Scientist: What surface does this nanobody cover?

Colleague: A patch of loops and strands on a SET domain-containing protein, mixing acidic side chains with aromatic and other nonpolar ones. The structures come from models, and the effects on binding are predicted from them, not measured.

Scientist: Here are the sequences, each numbered straight along its chain, with no antibody scheme.

Target: MKRPDSSDHLQVGPSAIHGSGLFAAEPLTEGVLIGTYDGPAVDEDGMHVLWVEEEPDHWVGYDGRNCLRYMNHSATPNAEMDGRECYALRDIDSGEEITIDYGWDDEA

Starting nanobody: QLQLVESGGGLVQAGGSMRLSCAASGSISGLRMGWHRQAPGKQRELVAAIIEDFRSYDDSVKGRFTISRDNTKNTVYLQMNSLKVEDTAVYYCARHGNGSYLPLYWGQGTQVTVSS

Folding the sequences together gives this model.
């Protein structure tokens, strides 16, 4: 298992927010697909399992194995999830930490 | 945010059982909820989590603790059996993000003390 897990445009590193975080390794343009939460489908919850309602009342959990599992929370995020896909909410500078609001569904 | 209020803690002898409750101020359907604990001088640690009917447990509590929920009461439970002195801690209910056990916010906690 690699550590930190990085892709061409993303890098895992120490975070000022909490523990490790995910960072842009190059500038990312508003609206771009940053990455897809990737891992095997599972039937049990786990530390990095992302649950997606694939059909009405049919949930599939994805046990995250790529660098997106390191994203930290922010109430003022610069990215958002749509199912397994993560998109930039605004331009993100190289070296900037990528964050999502993990609580977005509290008010949906 | 949901307001989370824990209850059910107290003093219990080793080998005993106790059930904690976490009442939420609104719907918990579709949300990952969890229980954490913090023993004196230690970091807060995840004990168990639940989303829909999918559950996970820290290895130290598997087979002894059961997390469950009642969506009609917006309440999450932690049934703790075969309690050990090392289970002594403040237990916190938390709302977790989807895709991470990152706790987004917490209740005020309830003390569990296991005496030998």
């Amino acid at each position: 298992m690699k550590r930190p897990d990085s892709s061409d445009h993303l890098q895992v590193g120490p975070s000022a927010i909490h523990g490790s975080g995910l960072f842009a390794a190059e500038p990312l343009t508003e609206g771009v697909l940053i990455g897809t939460y990737d891992g095997p489908a599972v039937d049990e919850d786990g530390m990095h399992v992302l649950w997606v309602e694939e059909e009405p009342d049919h949930w599939v959990g994805y046990d995250g194995r790529n660098c997106l599992r390191y994203m930290n929370h922010s109430a003022t995020p610069n990215a958002e999830m749509d199912g397994r896909e993560c998109y930039a909410l605004r331009d993100i500078d190289s070296g900037e930490e990528i964050t999502i609001d993990y609580g977005w569904d509290d008010e949906a | 945010q949901l307001q989370l209020v824990e209850s059910g803690g107290g003093l219990v002898q080793a080998g005993g059982s106790m059930r904690l409750s976490c009442a939420a101020s609104g719907s918990i359907s579709g949300l990952r909820m969890g229980w954490h604990r913090q023993a004196p001088g230690k970091q807060r640690e995840l004990v168990a989590a639940i989303i829909e009917d999918f559950r996970s447990y820290d290895d130290s509590v598997k087979g002894r603790f059961t997390i469950s929920r009642d969506n009609t009461k917006n309440t999450v439970y932690l049934q703790m059996n075969s309690l050990k002195v090392e289970d002594t801690a403040v237990y916190y209910c938390a709302r977790h993000g989807n895709g991470s056990y990152l706790p987004l916010y917490w209740g005020q906690g309830t003390q569990v003390t296991v005496s030998s």

Is Arg32→Tyr, in the binder's CDR1, an upgrade?

Colleague: No, a predicted downgrade. Arg32 forms a salt bridge with target Asp45 and a hydrogen bond to the backbone of target Val49. Tyrosine lacks the positive charge, which may be the trouble, but the variant cannot be placed reliably.

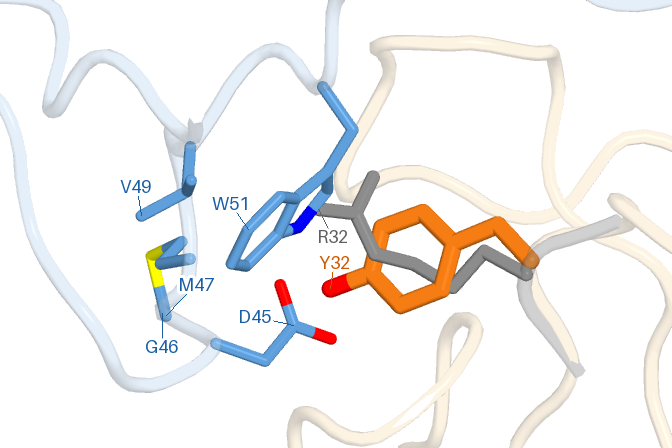
Arg32→Tyr overlaid on the earlier pose, with the old side chain gray, the new one orange, and target residues including Asp45 and Val49 blue. Each close-up shows one of several predicted models, with close polar atoms joined by dashes; only those that persist from model to model count as bonds in the text.

Scientist: Is the interaction likely to be reinforced by Asn98→Gly in CDR3?

Colleague: No, likely undermined. Asn98 rests against target Leu50 and Trp51 and hydrogen-bonds to the latter's backbone. Glycine has no side chain to do either job, and the variant's pose is uncertain.

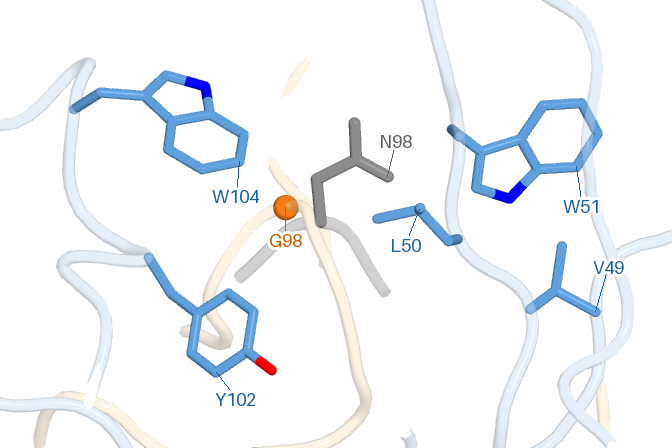
Asn98→Gly with target Leu50 and Trp51.

Scientist: Does Asn98→Met bind less well than the running best?

Colleague: Yes, less well in the prediction, again without a dependable pose. Methionine offers bulk but no equivalent of asparagine's amide, so both replacements suggest that the polar contact matters in this design.

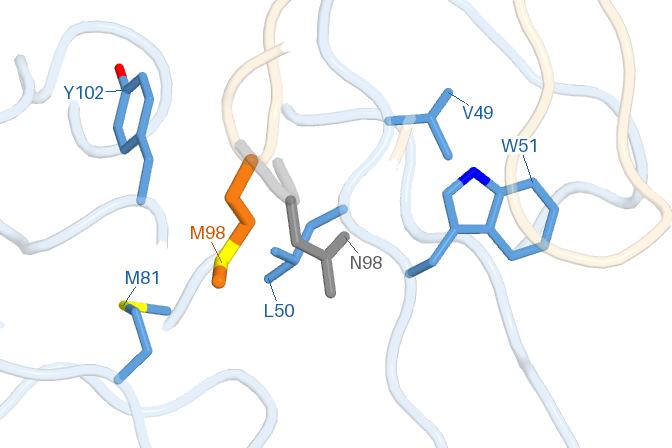
Asn98→Met with target Leu50, Trp51 and Met81.

Scientist: Is Gly99→Phe, next along CDR3, an upgrade over the running best?

Colleague: Yes, it's a predicted upgrade, and it carries forward. Glycine uses its backbone to hydrogen-bond with target Tyr37 and Val49. Phenylalanine instead nestles among target Tyr37, Leu68, Arg69, Met71, Met81, Ile100 and Tyr102. Filling this largely nonpolar pocket seems to outweigh the losses, which include binder Arg95's salt bridge to target Asp105 and binder Asn98's contacts with target Trp51.

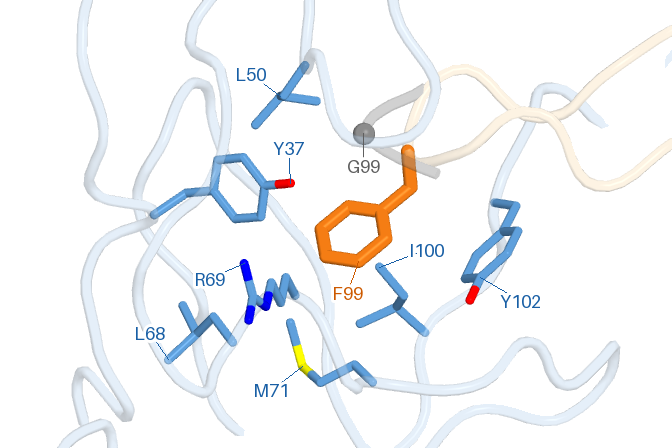
Gly99→Phe with target Tyr37, Leu68, Met71, Ile100 and Tyr102.

Scientist: Is Phe54→Gly in CDR2 an upgrade?

Colleague: Yes, a computed upgrade, and it is kept. The ring lies against target Asp43 and Trp51, whereas glycine only grazes that area. Elsewhere, binder Leu31, Ile51 and Ser100 gain contacts with target Asp105, Asp45 and Tyr102 respectively, while binder Leu104 leaves target His73. Removing the ring may let the neighbors settle closer.

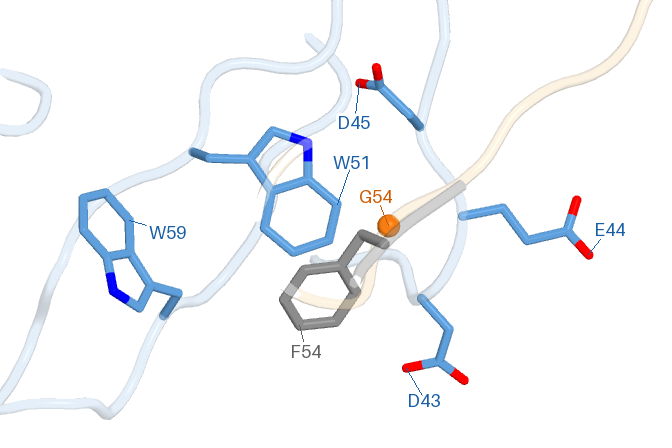
Phe54→Gly with target Asp43, Asp45 and Trp51.

Scientist: Is Arg55→Trp, also in CDR2, likely to reinforce the interaction?

Colleague: No, likely to undermine it. Both residues make the same backbone-to-backbone hydrogen bond with target Asp45, and binder Tyr101 even gains a bond to that aspartate. The contacts don't explain the decline.

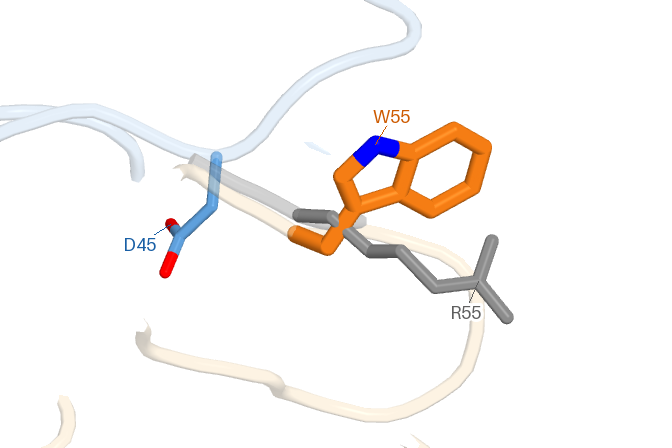
Arg55→Trp with target Asp45.

Scientist: Does the Gly54→Asp variant bind less well than the running best?

Colleague: Yes, it is predicted to bind far less well. Glycine sits at the edge of target Asp43, Asp45 and Trp51. No reliable pose emerges for the variant, but another carboxylate would plausibly be repelled by those acids.

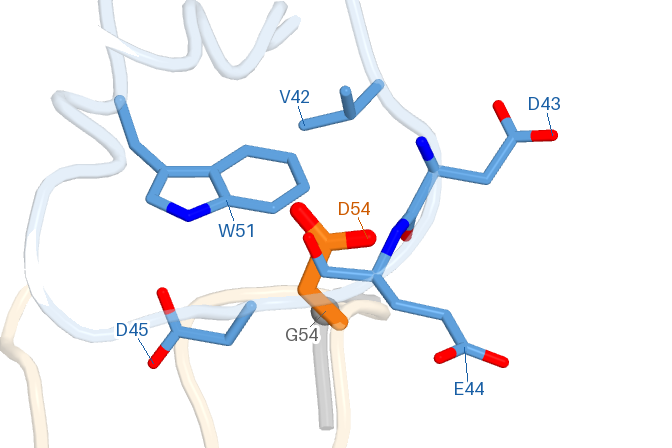
Gly54→Asp overlaid on the earlier pose, with target Asp43, Glu44 and Asp45.

Scientist: Is Tyr105→Asn, at the end of CDR3, an upgrade for binding?

Colleague: No, it's a sideways move in the model, so tyrosine stays. Tyrosine touches and hydrogen-bonds to target Asp106, while asparagine finds no lasting partner. That contact appears dispensable.

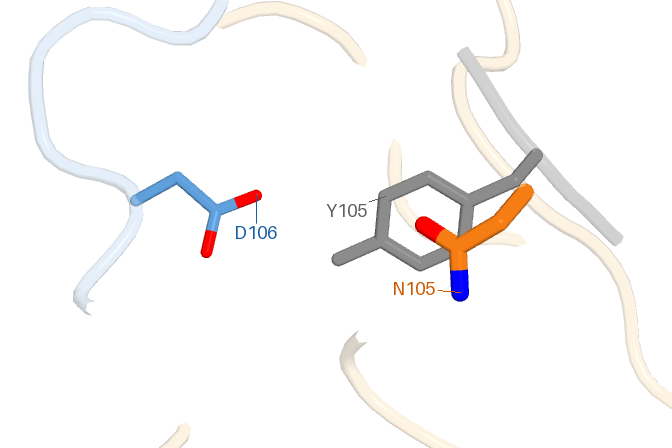
Tyr105→Asn with target Asp106.

Scientist: Is Phe99→Lys an upgrade?

Colleague: No, a large predicted downgrade. Phenylalanine fills the pocket around target Tyr37, Met71 and Ile100, and the lysine variant has no trustworthy pose. Burying a charge among mostly nonpolar groups is probably costly.

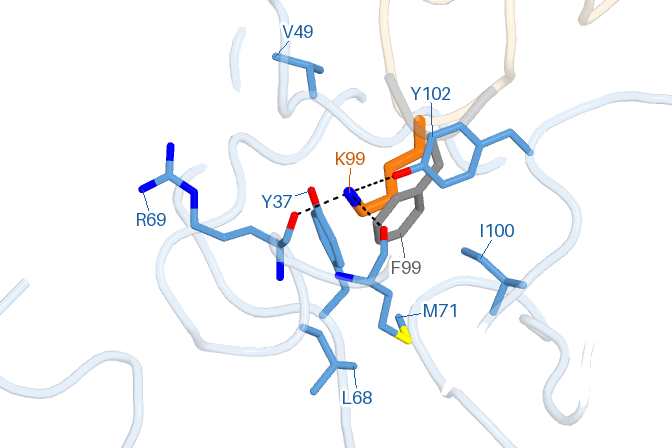
Phe99→Lys with target Tyr37, Met71 and Ile100.

Scientist: Is the interaction likely to be reinforced by Arg55→Glu?

Colleague: No, likely undermined, although the backbone bond to target Asp45 survives. Glutamate and tryptophan both remove a positive charge near an acidic target loop, so arginine may contribute through longer-range attraction.

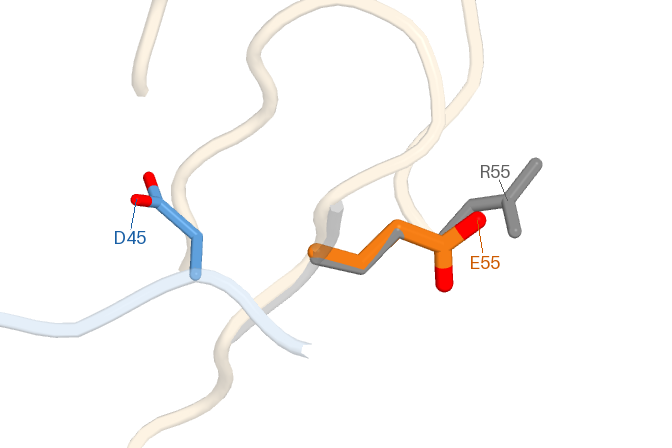
Arg55→Glu with target Asp45.

Scientist: Does Leu102→Tyr, in the binder's CDR3, bind less well than the running best?

Colleague: No, about as well by prediction, and leucine is retained. Either side chain leans on the target's His73 and Tyr102. Binder Phe99 loses touch with target Met81, with little apparent net effect.

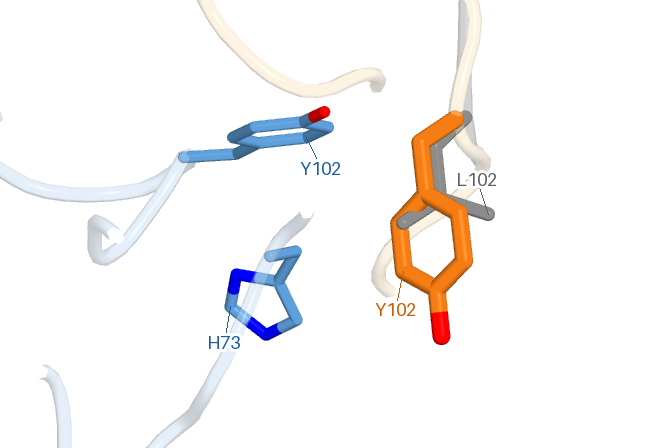
Binder Leu102→Tyr with target His73 and Tyr102.

Scientist: With Phe99 and Gly54 now in the binder, is Arg32→Tyr an upgrade over the running best?

Colleague: No, it's a large computed downgrade, and the variant's placement is unclear. Arginine still holds target Asp45 and the Val49 backbone, and the filled pocket seems no substitute for that anchor.

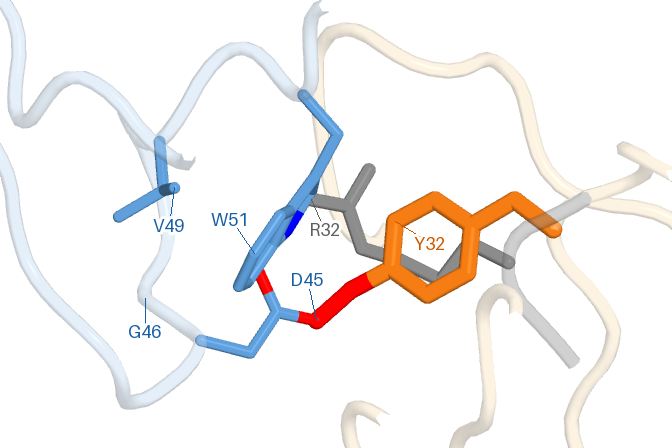
Arg32→Tyr with target Asp45, Gly46, Val49 and Trp51.

Scientist: Is Phe99→Trp an upgrade?

Colleague: No, a modelled downgrade. Tryptophan keeps phenylalanine's partners, reaches target Leu50 and adds a hydrogen bond to the backbone of target Met71. Those contacts don't account for the result; perhaps the larger ring strains the fit.

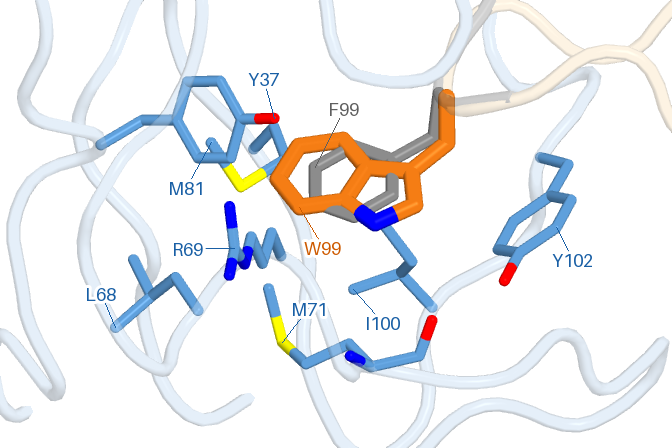
Phe99→Trp with target Tyr37, Met71, Met81 and Tyr102.

Scientist: Is Gly30→Trp in CDR1 likely to reinforce the interaction?

Colleague: No, likely to undermine it severely. Glycine just brushes target Trp59 and Asp105. Tryptophan presses against target Trp51 and Trp59, but binder Glu52 loses target Trp59 and binder Leu31 loses target Asp105. The added bulk may displace its neighbors.

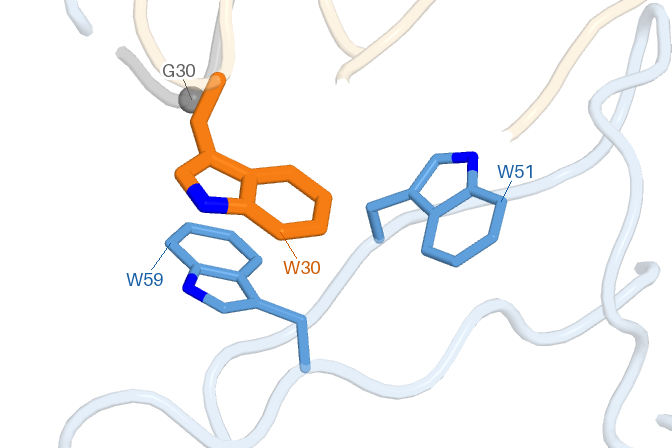
Gly30→Trp with target Trp51 and Trp59.

Scientist: Does Arg95→Asn, at the base of CDR3, bind less well than the running best?

Colleague: Yes, far less well, the model predicts. Arg95 now forms a salt bridge with target Asp106, which the shorter, neutral asparagine hardly reaches. Binder Tyr105 also loses its bond to that aspartate, and binder Phe99 its contact with target Leu68. Since Tyr105 appears replaceable, the salt bridge is the likelier cause.

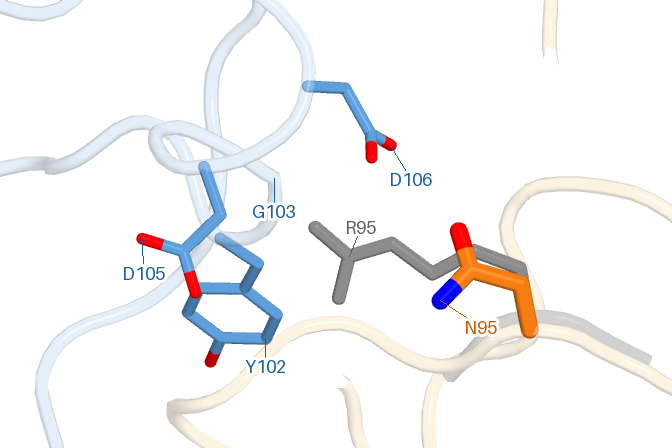
Arg95→Asn with target Asp105 and Asp106.

Scientist: Is Gly97→Ser in CDR3 an upgrade over the running best?

Colleague: Yes, it's a predicted upgrade, and it carries forward. Glycine scarcely meets target Tyr102, while serine sits against it and hydrogen-bonds to its backbone. Binder Arg55 also gains a backbone bond to target Glu44. These gains apparently outweigh binder Asn98 losing its backbone bond with target Tyr102 and its contact with target Trp104, and binder Leu31 leaving target Asp105.

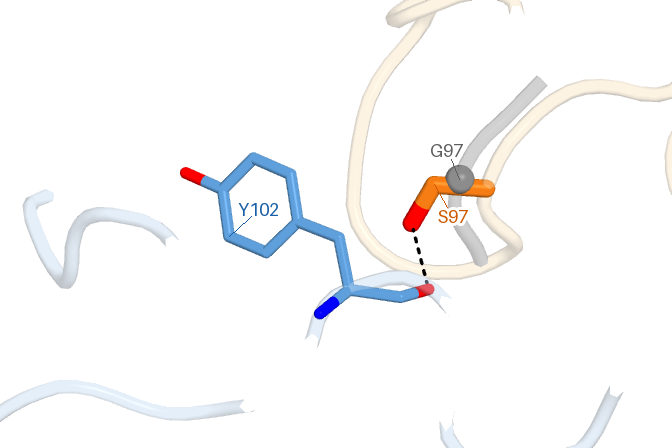
Gly97→Ser with target Tyr102.

Scientist: With that serine in place, is Gly54→Asp an upgrade?

Colleague: No, again a large predicted downgrade, with no convincing pose. Glycine lies lightly against target Asp43, Glu44, Asp45 and Trp51, so both charge repulsion and crowding are plausible.

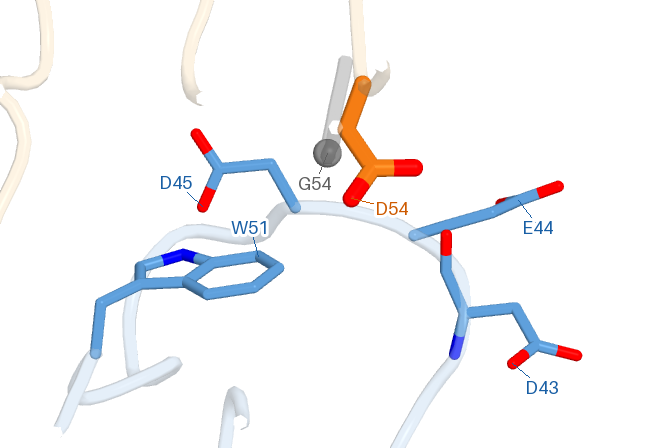
Gly54→Asp with target Asp43, Glu44, Asp45 and Trp51.

Scientist: And is Phe99→Lys likely to reinforce the interaction in this background?

Colleague: No, likely to undermine it greatly. The ring here contacts target Tyr37, Met71, Ile100, Tyr102 and Trp104. The lysine variant cannot be positioned with confidence, which again fits a pocket that prefers a nonpolar occupant.

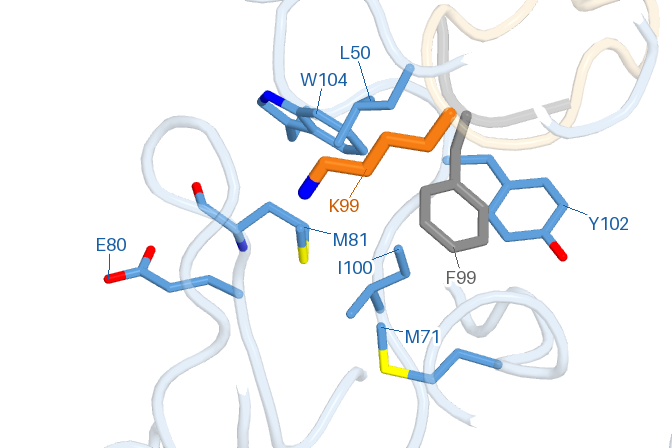
Phe99→Lys overlaid on the earlier pose, with target Met71, Ile100, Tyr102 and Trp104.

Scientist: Does the Gly30→Arg variant bind less well than the running best?

Colleague: Yes, it is expected to bind far less well. Arginine turns glycine's faint contact with target Trp59 into a closer one, and binder Leu31 and Leu104 gain target Asp105 and Tyr102 respectively. However, binder Arg55 loses its bond to target Glu44, and binder Ser100 leaves target Tyr102. As with tryptophan, a large side chain here may shift the wider interface.

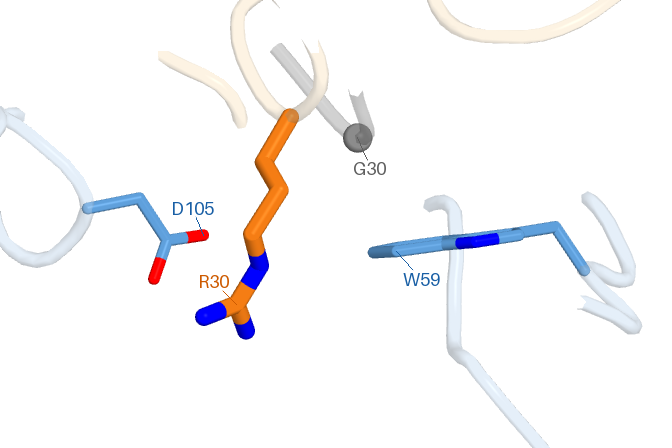
Gly30→Arg with target Trp59 and Asp105.

Scientist: Which design comes out best overall?

Colleague: The Phe54→Gly/Gly97→Ser/Gly99→Phe variant. It is predicted to bind far better than the start, with moderate confidence in its modelled interface.

Its sequence is: QLQLVESGGGLVQAGGSMRLSCAASGSISGLRMGWHRQAPGKQRELVAAIIEDGRSYDDSVKGRFTISRDNTKNTVYLQMNSLKVEDTAVYYCARHSNFSYLPLYWGQGTQVTVSS

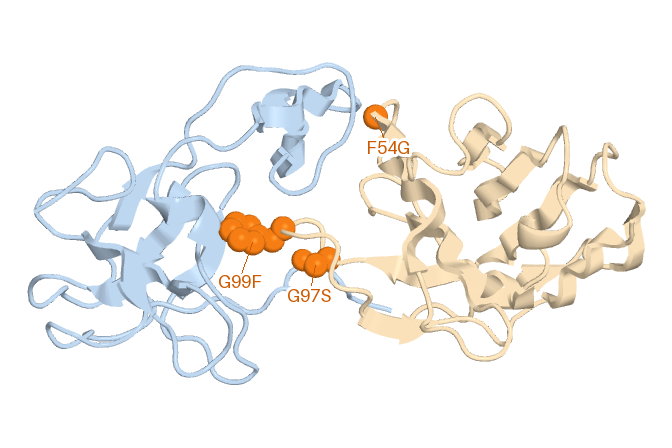
The final complex, with the target pale blue, the binder pale orange and Phe54→Gly/Gly97→Ser/Gly99→Phe marked by orange spheres.

Scientist: So what does this target want from a binder?

Colleague: The predictions favor phenylalanine at binder position 99, in the pocket lined by target Tyr37, Met71, Ile100, Tyr102 and Trp104, and a small hydrogen-bonding serine at 97 against target Tyr102. They favor arginines at binder positions 32 and 95, paired with target Asp45 and Asp106, and another at 55 near the acidic loop. Glycine does best of the residues tried at binder positions 30 and 54. Binder Asn98 is preferred in the starting design, though its contacts later fade, while binder positions 102 and 105 each tolerate the replacement tried.

They disfavor giving up those arginines, putting lysine or the larger tryptophan at 99, placing an acid or a bulky ring at 54, and adding a large side chain at 30, even when it makes new contacts.